Scientist: The target is an acyl carrier protein from Hyphomicrobiales: MIDRIRALLEQQPMISLDFSTITDDTNLYDAGLTSFATVQVMLALEEEFNIEFPEAMLTRRTFSSLSNVADAVSRLTQQAA

The starting antibody Fv, numbered sequentially along each chain, is: VH: EVKLLESGPGLVAPSESLSITCTISGFSLTEFGVSWIRQPPGKGLEWLGVIWENGNTYFNSLFKSRLSITRDNSKSQVFLEMDSLQTDDTAMYYCAKVLLLEEGEYWGQGTSVTVSS VL: EIVMTQSPKFMSTSIGDRVNITCKATQNIRFLVTWYQQKPGQSPQALIFLASKRFTGVPARFTGSGSGTDFTLTINNVKSEDLADYFCLQFKSISLTFGSGTKLEIK

Predicted starting complex, target first:
């Protein structure tokens, strides 16, 4: 799950992050993730995994690390299935 | 409590430069981006540009050659500079806290700028 | 540049009516639309984000709908305090653009 998410996010042109320095638990906002890039992350995840993020999940914490993103995506893919 | 307050010159002569300061409180400039928007009298809203949490700036292509957005994080201030003003640059100028996916978007009250000889 | 074509430009309505304001984008912007209300003499305030989600404190009579290129703000049971200008904003592109605005007046 996390490796698939990492690969997906590396493909996004508006995400200005150096993924070679980012661990699964690295705080992405500390690494330079912007509010606009967060929108791009959300869109890419919804398309890739055929999910819709509920309003309650649209928080800074949800997108603050690859681990947190993977947790959210896993919950949503289980609901869709 | 989130607040933004614009401070500008009020009146600017044609071909002169504009400087507006946005003073913020209730959030850190390293946590949320700040956009600049203007509204000509009786007209709609026009996005000018943004400075993001990481310090990166982006500008509306129509204004890119004459705009500069900078900040001083220690003073909680964001600065808009615009060169070569003309009469159609007359507008209310706003700064706004940017939250695209979350609640809590806040706008300043705006500052009026008139470009007139 | 993504252009947001907003209609109507002007609308006069009565208290209790249902009002629809539309924005049409020149390309697919998914659901990346925010709706704003600007009361006379005030700065804009956000009503609806992500096309359909109400900000806290926004009355339930305001609803947003649509995706792709066509978006609608609906005001059910219009009240006198709804006298305002209304704008849409797209944020799919980093070059953000507003709709031209709709002035709502109450008869």

Where do they meet?

Colleague: At a largely helical target patch, where hydrophobic Phe36, Val39, Met42 and Leu43 are bordered by Thr34, Ser35, Glu46, Glu47, Glu55 and Arg60. All structures are computed, and affinity changes reflect how a model rates each interface, not measurements. The starting design is our first reference.

Scientist: What does light-chain p.Lys92Tyr do in CDR-L3?

Colleague: It is expected to leave affinity about the same. Lysine grazes target Phe36 and Gln40, while tyrosine rests against Leu43, a contact too little on its own to change the reference.

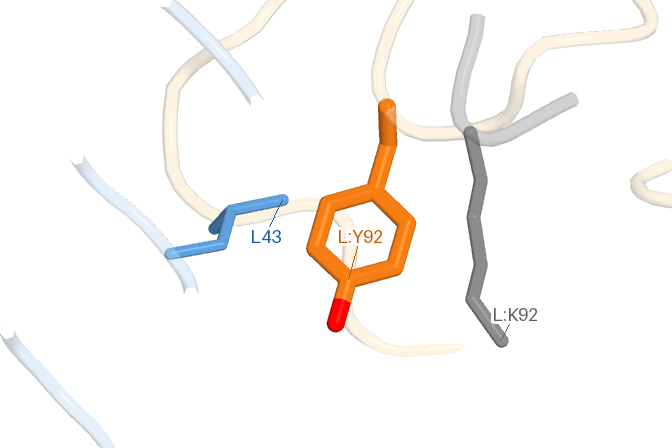
Light-chain p.Lys92Tyr near target Leu43, with the old side chain gray, the new one orange and target residues blue. Dashes in these pictures mark polar contacts in a single prediction; the text counts only contacts that most of the models share.

Scientist: And light-chain p.Phe31Lys in CDR-L1?

Colleague: Again, no real affinity change is expected. Lysine trades phenylalanine's contact with target Met42 for Leu43 and a salt bridge to Glu46. Other polar bonds form, but heavy-chain Leu100 and light-chain Leu32 lose target Val39, so gains and losses may cancel.

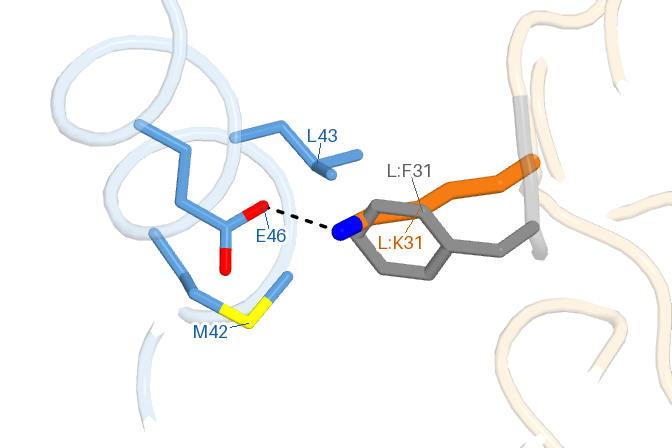
Light-chain p.Phe31Lys beside target Met42, Leu43 and Glu46.

Scientist: How about heavy-chain p.Leu101Gln in CDR-H3, with light-chain p.Leu32Tyr and p.Ile94Tyr in CDR-L1 and CDR-L3?

Colleague: That variant is expected to reduce affinity sharply. The original residues cover hydrophobic target surface, including Phe36, Val39, Met42 and Leu43. Added polarity or bulk may fit poorly there, but the model cannot place the variant reliably.

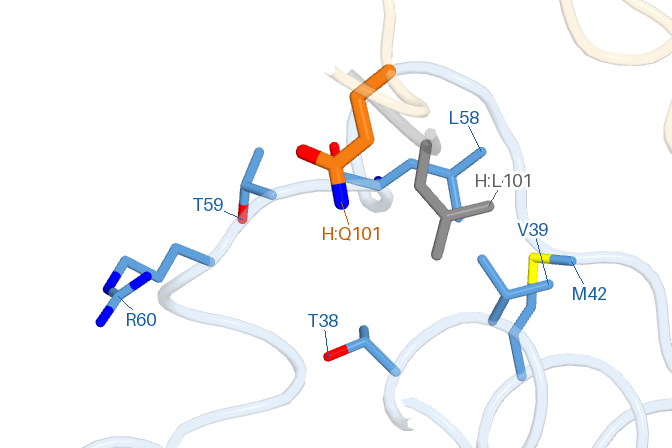
Heavy-chain p.Leu101Gln overlaid on the reference pose, near target Val39, Met42 and Leu58.

Scientist: What about heavy-chain p.Leu100Arg and p.Leu101Ile in CDR-H3, plus light-chain p.Phe91Leu in CDR-L3?

Colleague: Expect reduced affinity. All three original side chains touch target Val39, and adding charge while reshaping that cluster could disrupt it. With the new pose uncertain, no single mutation takes the blame.

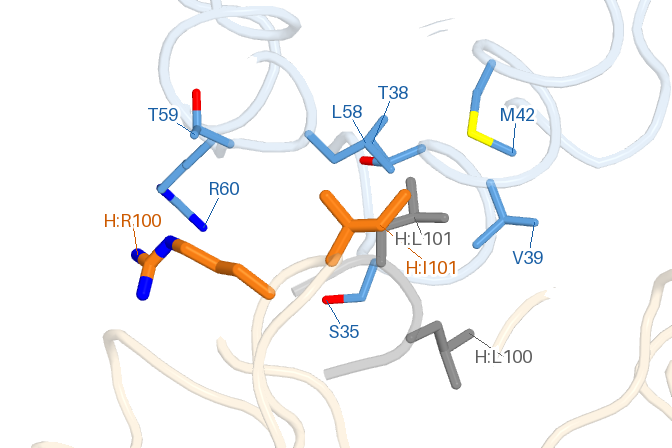
Heavy-chain p.Leu100Arg and p.Leu101Ile overlaid on the reference pose, near target Thr38, Val39 and Met42.

Scientist: What happens with light-chain p.Phe31His?

Colleague: Expected affinity hardly moves. Histidine gives up target Met42 and finds no stable partner, while light-chain Lys92 reaches Leu43. The phenylalanine seems dispensable, and the reference stays.

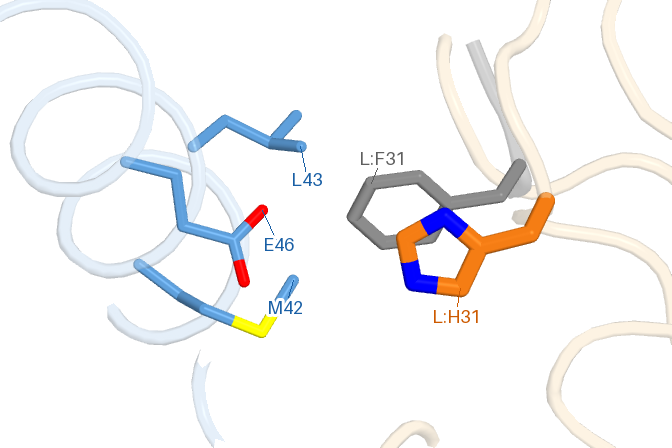
Light-chain p.Phe31His beside target Met42, Leu43 and Glu46.

Scientist: Suppose heavy-chain p.Glu31Asp in CDR-H1 joins light-chain p.Phe31Lys and, in CDR-L2, p.Lys53Phe?

Colleague: Together they are expected to enhance affinity, making this the reference. Heavy-chain Asp31 keeps the backbone hydrogen bond to target Arg60. Light-chain Lys31 pairs with target Glu46, and light-chain Phe53 adds hydrophobic Leu58 to the existing Glu55 contact. Since Lys31 alone is neutral, the gain probably needs at least one other mutation.

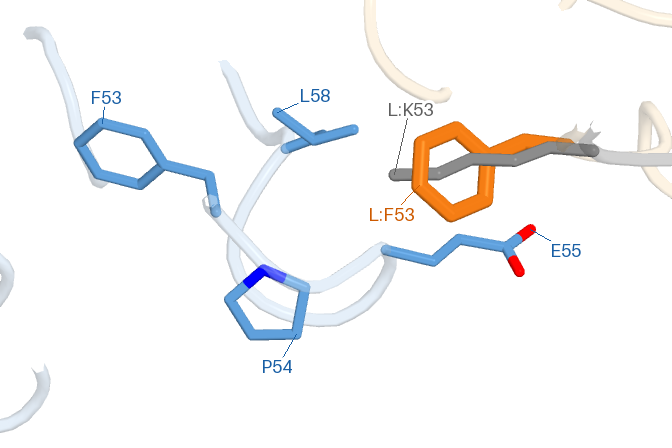
Light-chain p.Lys53Phe near target Glu55 and Leu58.

Scientist: And heavy-chain p.Trp52Ser in CDR-H2 and p.Glu102Asp in CDR-H3, with light-chain p.Leu32Ile?

Colleague: These are expected to reduce affinity. Tryptophan spans target Thr34, Ser35 and Phe36, whereas little serine reaches only Thr34. Light-chain Ile32 keeps target Leu43 but loses Val39, and heavy-chain position 102 remains marginal. Lost hydrophobic coverage is a plausible cause.

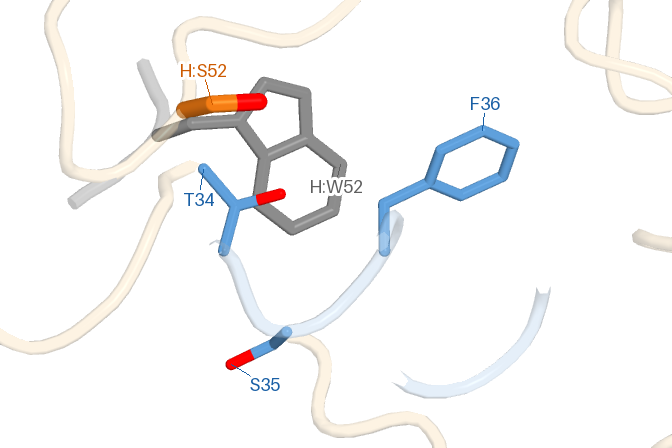
Heavy-chain p.Trp52Ser beside target Thr34, Ser35 and Phe36.

Scientist: What of heavy-chain p.Phe32Tyr in CDR-H1, with p.Glu102Ala and p.Gly104Ile in CDR-H3?

Colleague: The trio is expected to enhance affinity and becomes the reference. Heavy-chain Ala102 meets target Phe36, where glutamate only brushed Leu58 and Thr59. Heavy-chain Tyr32 loosens contact with target Arg60, and position 104 has no steady partner either way. Heavy-chain Leu100 gains target Tyr29, Thr59 and Arg60, suggesting that CDR-H3 settles differently.

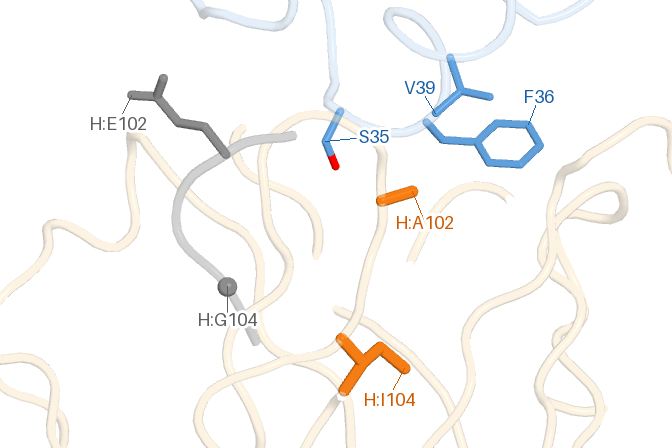
Heavy-chain p.Glu102Ala and p.Gly104Ile near target Ser35, Phe36 and Val39, with the earlier binder overlaid on the variant's pose.

Scientist: How does heavy-chain p.Glu53Leu in CDR-H2 fare with p.Leu100Phe and p.Leu101Arg?

Colleague: A large reduction in affinity is expected. Heavy-chain Glu53 hydrogen-bonds to target Ser35, and the original leucines cover a surface including Thr38, Val39 and Leu58. No dependable pose emerges, though burying arginine there could be costly.

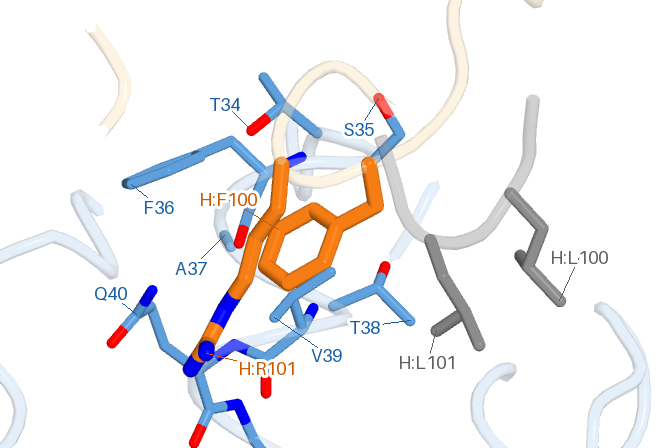
Heavy-chain p.Leu100Phe and p.Leu101Arg overlaid on the reference pose, near target Phe36, Thr38 and Val39.

Scientist: And light-chain p.Arg30Gln in CDR-L1?

Colleague: It is expected to make little difference to affinity. A salt bridge to target Glu47 gives way to contact with Leu43, so that charge pair appears optional. The reference keeps arginine.

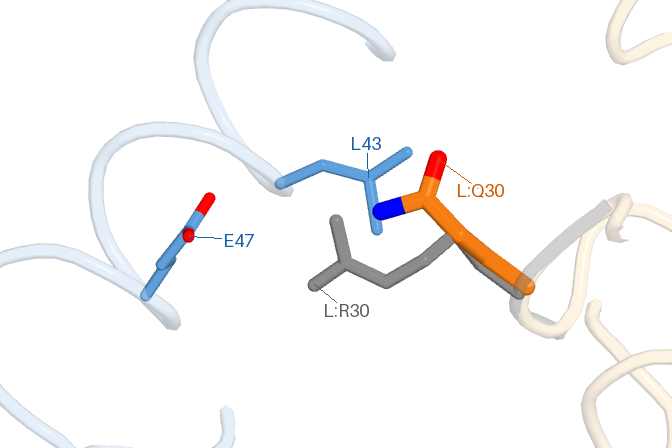
Light-chain p.Arg30Gln beside target Leu43 and Glu47.

Scientist: What if heavy-chain p.Glu53Leu comes with light-chain p.Lys92Tyr?

Colleague: This pairing is expected to enhance affinity, and both carry forward. Heavy-chain Leu53 keeps target Thr34 but surrenders the Ser35 hydrogen bonds, while neighbouring Asn54 bonds to the target's Gly32 backbone. Light-chain Tyr92 again reaches target Leu43. Sparing glutamate partial burial may help, but tyrosine's neutral result comes from an earlier reference, so credit remains shared.

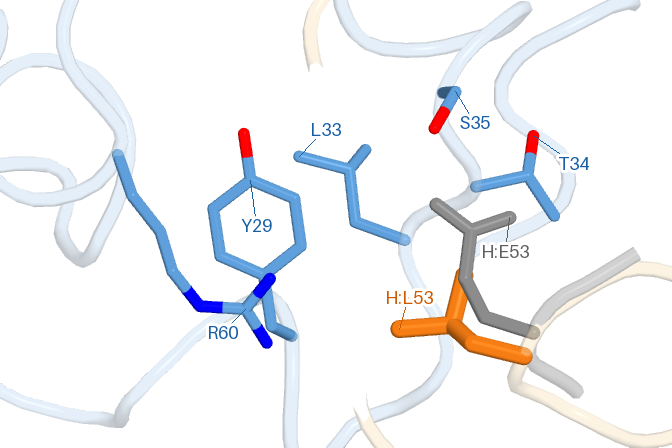
Heavy-chain p.Glu53Leu near target Tyr29, Thr34 and Ser35.

Scientist: How about heavy-chain p.Leu100Met with light-chain p.Tyr92Thr and the framework mutation p.Phe49Asp?

Colleague: Affinity is expected to fall steeply. The original residues touch target Thr38, Thr59 and Arg60, along with Leu43 and Glu55. The new arrangement is uncertain, but replacing light-chain Phe49 with an acid beside target Glu55 could cause repulsion.

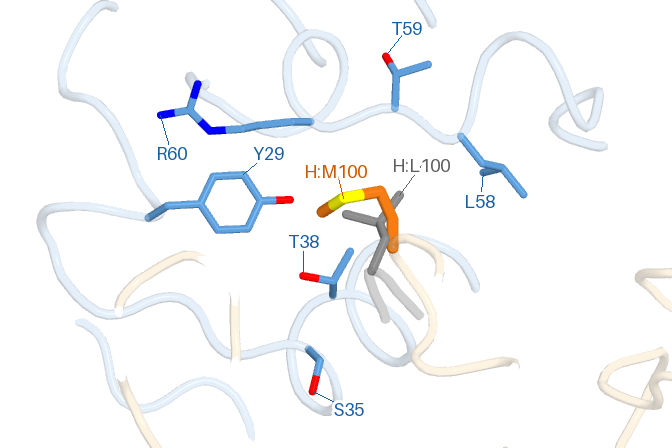
Heavy-chain p.Leu100Met near target Thr38, Thr59 and Arg60.

Scientist: And heavy-chain p.Asp31Glu with light-chain p.Ile29Val in CDR-L1 and p.Ile94Asn?

Colleague: They are expected to reduce affinity. Heavy-chain Glu31 retains the backbone bond to target Arg60 but loses the salt bridge aspartate makes in this reference. Light-chain Asn94 offers target Phe36 a more polar partner, while light-chain position 29 stays off the interface. Heavy-chain Leu101 also loses target Thr38 and Met42, so several losses may add up.

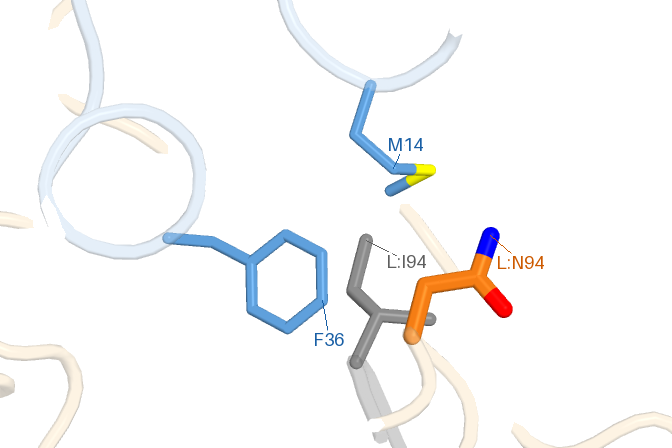
Light-chain p.Ile94Asn near target Met14 and Phe36.

Scientist: What follows from heavy-chain p.Asp31Val and p.Ala102Val with light-chain p.Leu32Lys?

Colleague: That combination is expected to reduce affinity greatly, and its pose is unreliable. It removes the acid pairing with target Arg60, adds bulk by Ser35 and puts charge where leucine covers Val39 and Leu43. Any of these could hurt.

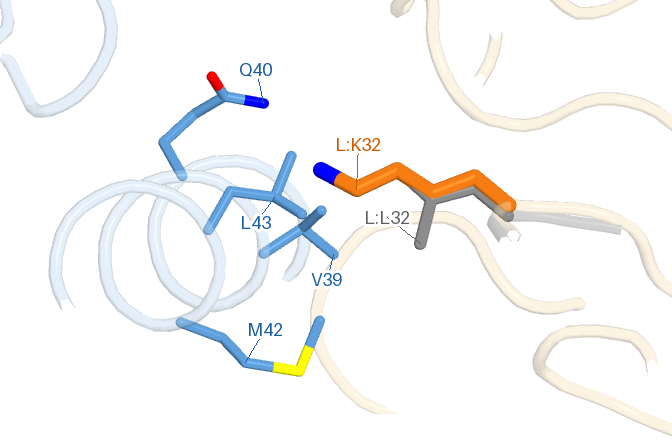
Light-chain p.Leu32Lys overlaid on the reference pose, near target Val39 and Leu43.

Scientist: And heavy-chain p.Tyr32Phe with p.Leu101Tyr?

Colleague: Much weaker affinity is expected. Heavy-chain Tyr32 only skims target Arg60, whereas Leu101 nestles among Thr38, Val39, Met42 and Leu58. Crowding by the new tyrosine seems the likelier problem, though no trustworthy pose confirms it.

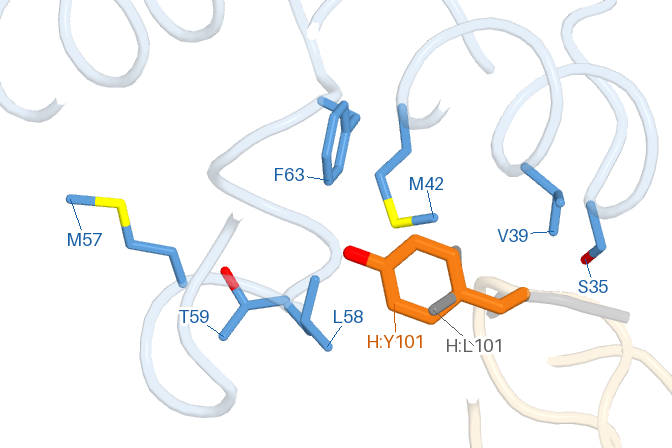
Heavy-chain p.Leu101Tyr near target Val39, Met42 and Leu58.

Scientist: What does light-chain p.Leu32Val do?

Colleague: By itself it is expected to enhance affinity, giving a new reference. Valine keeps target Val39 and Leu43, and light-chain Tyr92 gains a backbone hydrogen bond to target Gln40, although heavy-chain Leu101 loses Met42. The smaller side chain may allow a closer fit.

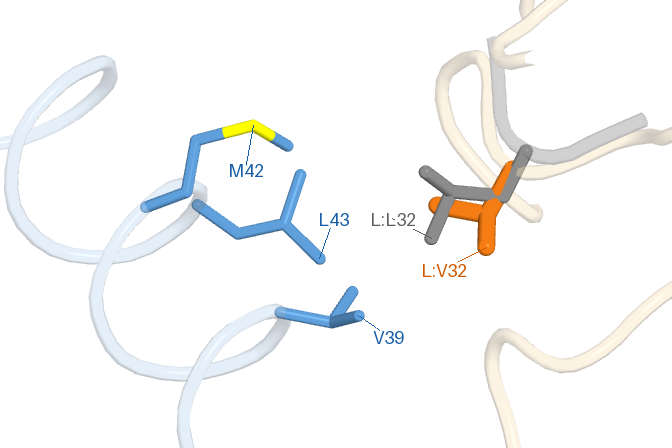
Light-chain p.Leu32Val beside target Val39, Met42 and Leu43.

Scientist: Which design comes out best overall?

Colleague: That one, with a confidently modelled interface and expected affinity far above the start. Its sequence is: VH: EVKLLESGPGLVAPSESLSITCTISGFSLTDYGVSWIRQPPGKGLEWLGVIWLNGNTYFNSLFKSRLSITRDNSKSQVFLEMDSLQTDDTAMYYCAKVLLLAEIEYWGQGTSVTVSS VL: EIVMTQSPKFMSTSIGDRVNITCKATQNIRKVVTWYQQKPGQSPQALIFLASFRFTGVPARFTGSGSGTDFTLTINNVKSEDLADYFCLQFYSISLTFGSGTKLEIK

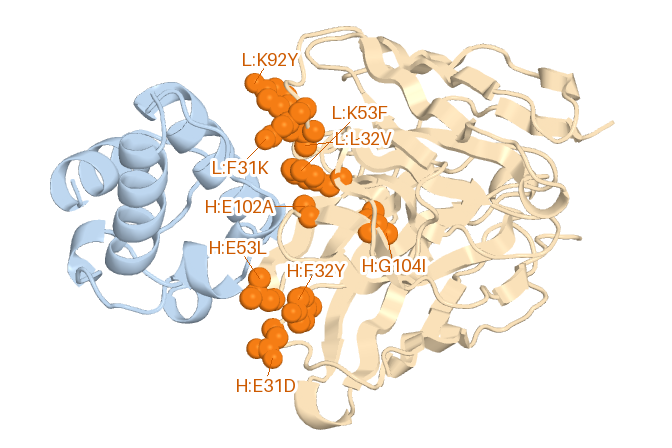
The final complex, with the target pale blue, the binder pale orange and side chains differing from the start as orange spheres.

Scientist: So what does this target want?

Colleague: The predictions favor compact hydrophobic side chains over its central patch: heavy-chain Leu100 and Leu101 around target Thr38, Val39 and Leu58, and light-chain Val32 against Val39 and Leu43. Heavy-chain Trp52 and light-chain Ile94 cover target Phe36, with heavy-chain Leu53 and small Ala102 near Thr34 and Ser35. Light-chain aromatics at 49, 53, 91 and 92 extend the coverage.

Charge seems best kept at the rim, with heavy-chain Asp31 by target Arg60 and light-chain Lys31 by Glu46, though light-chain positions 30 and 31 tolerate change. The predictions argue against replacing the two central leucines, adding charge or bulk at light-chain 32, shrinking heavy-chain Trp52 or placing an acid beside target Glu55. Those warnings come from combined mutations, so each remains an inference.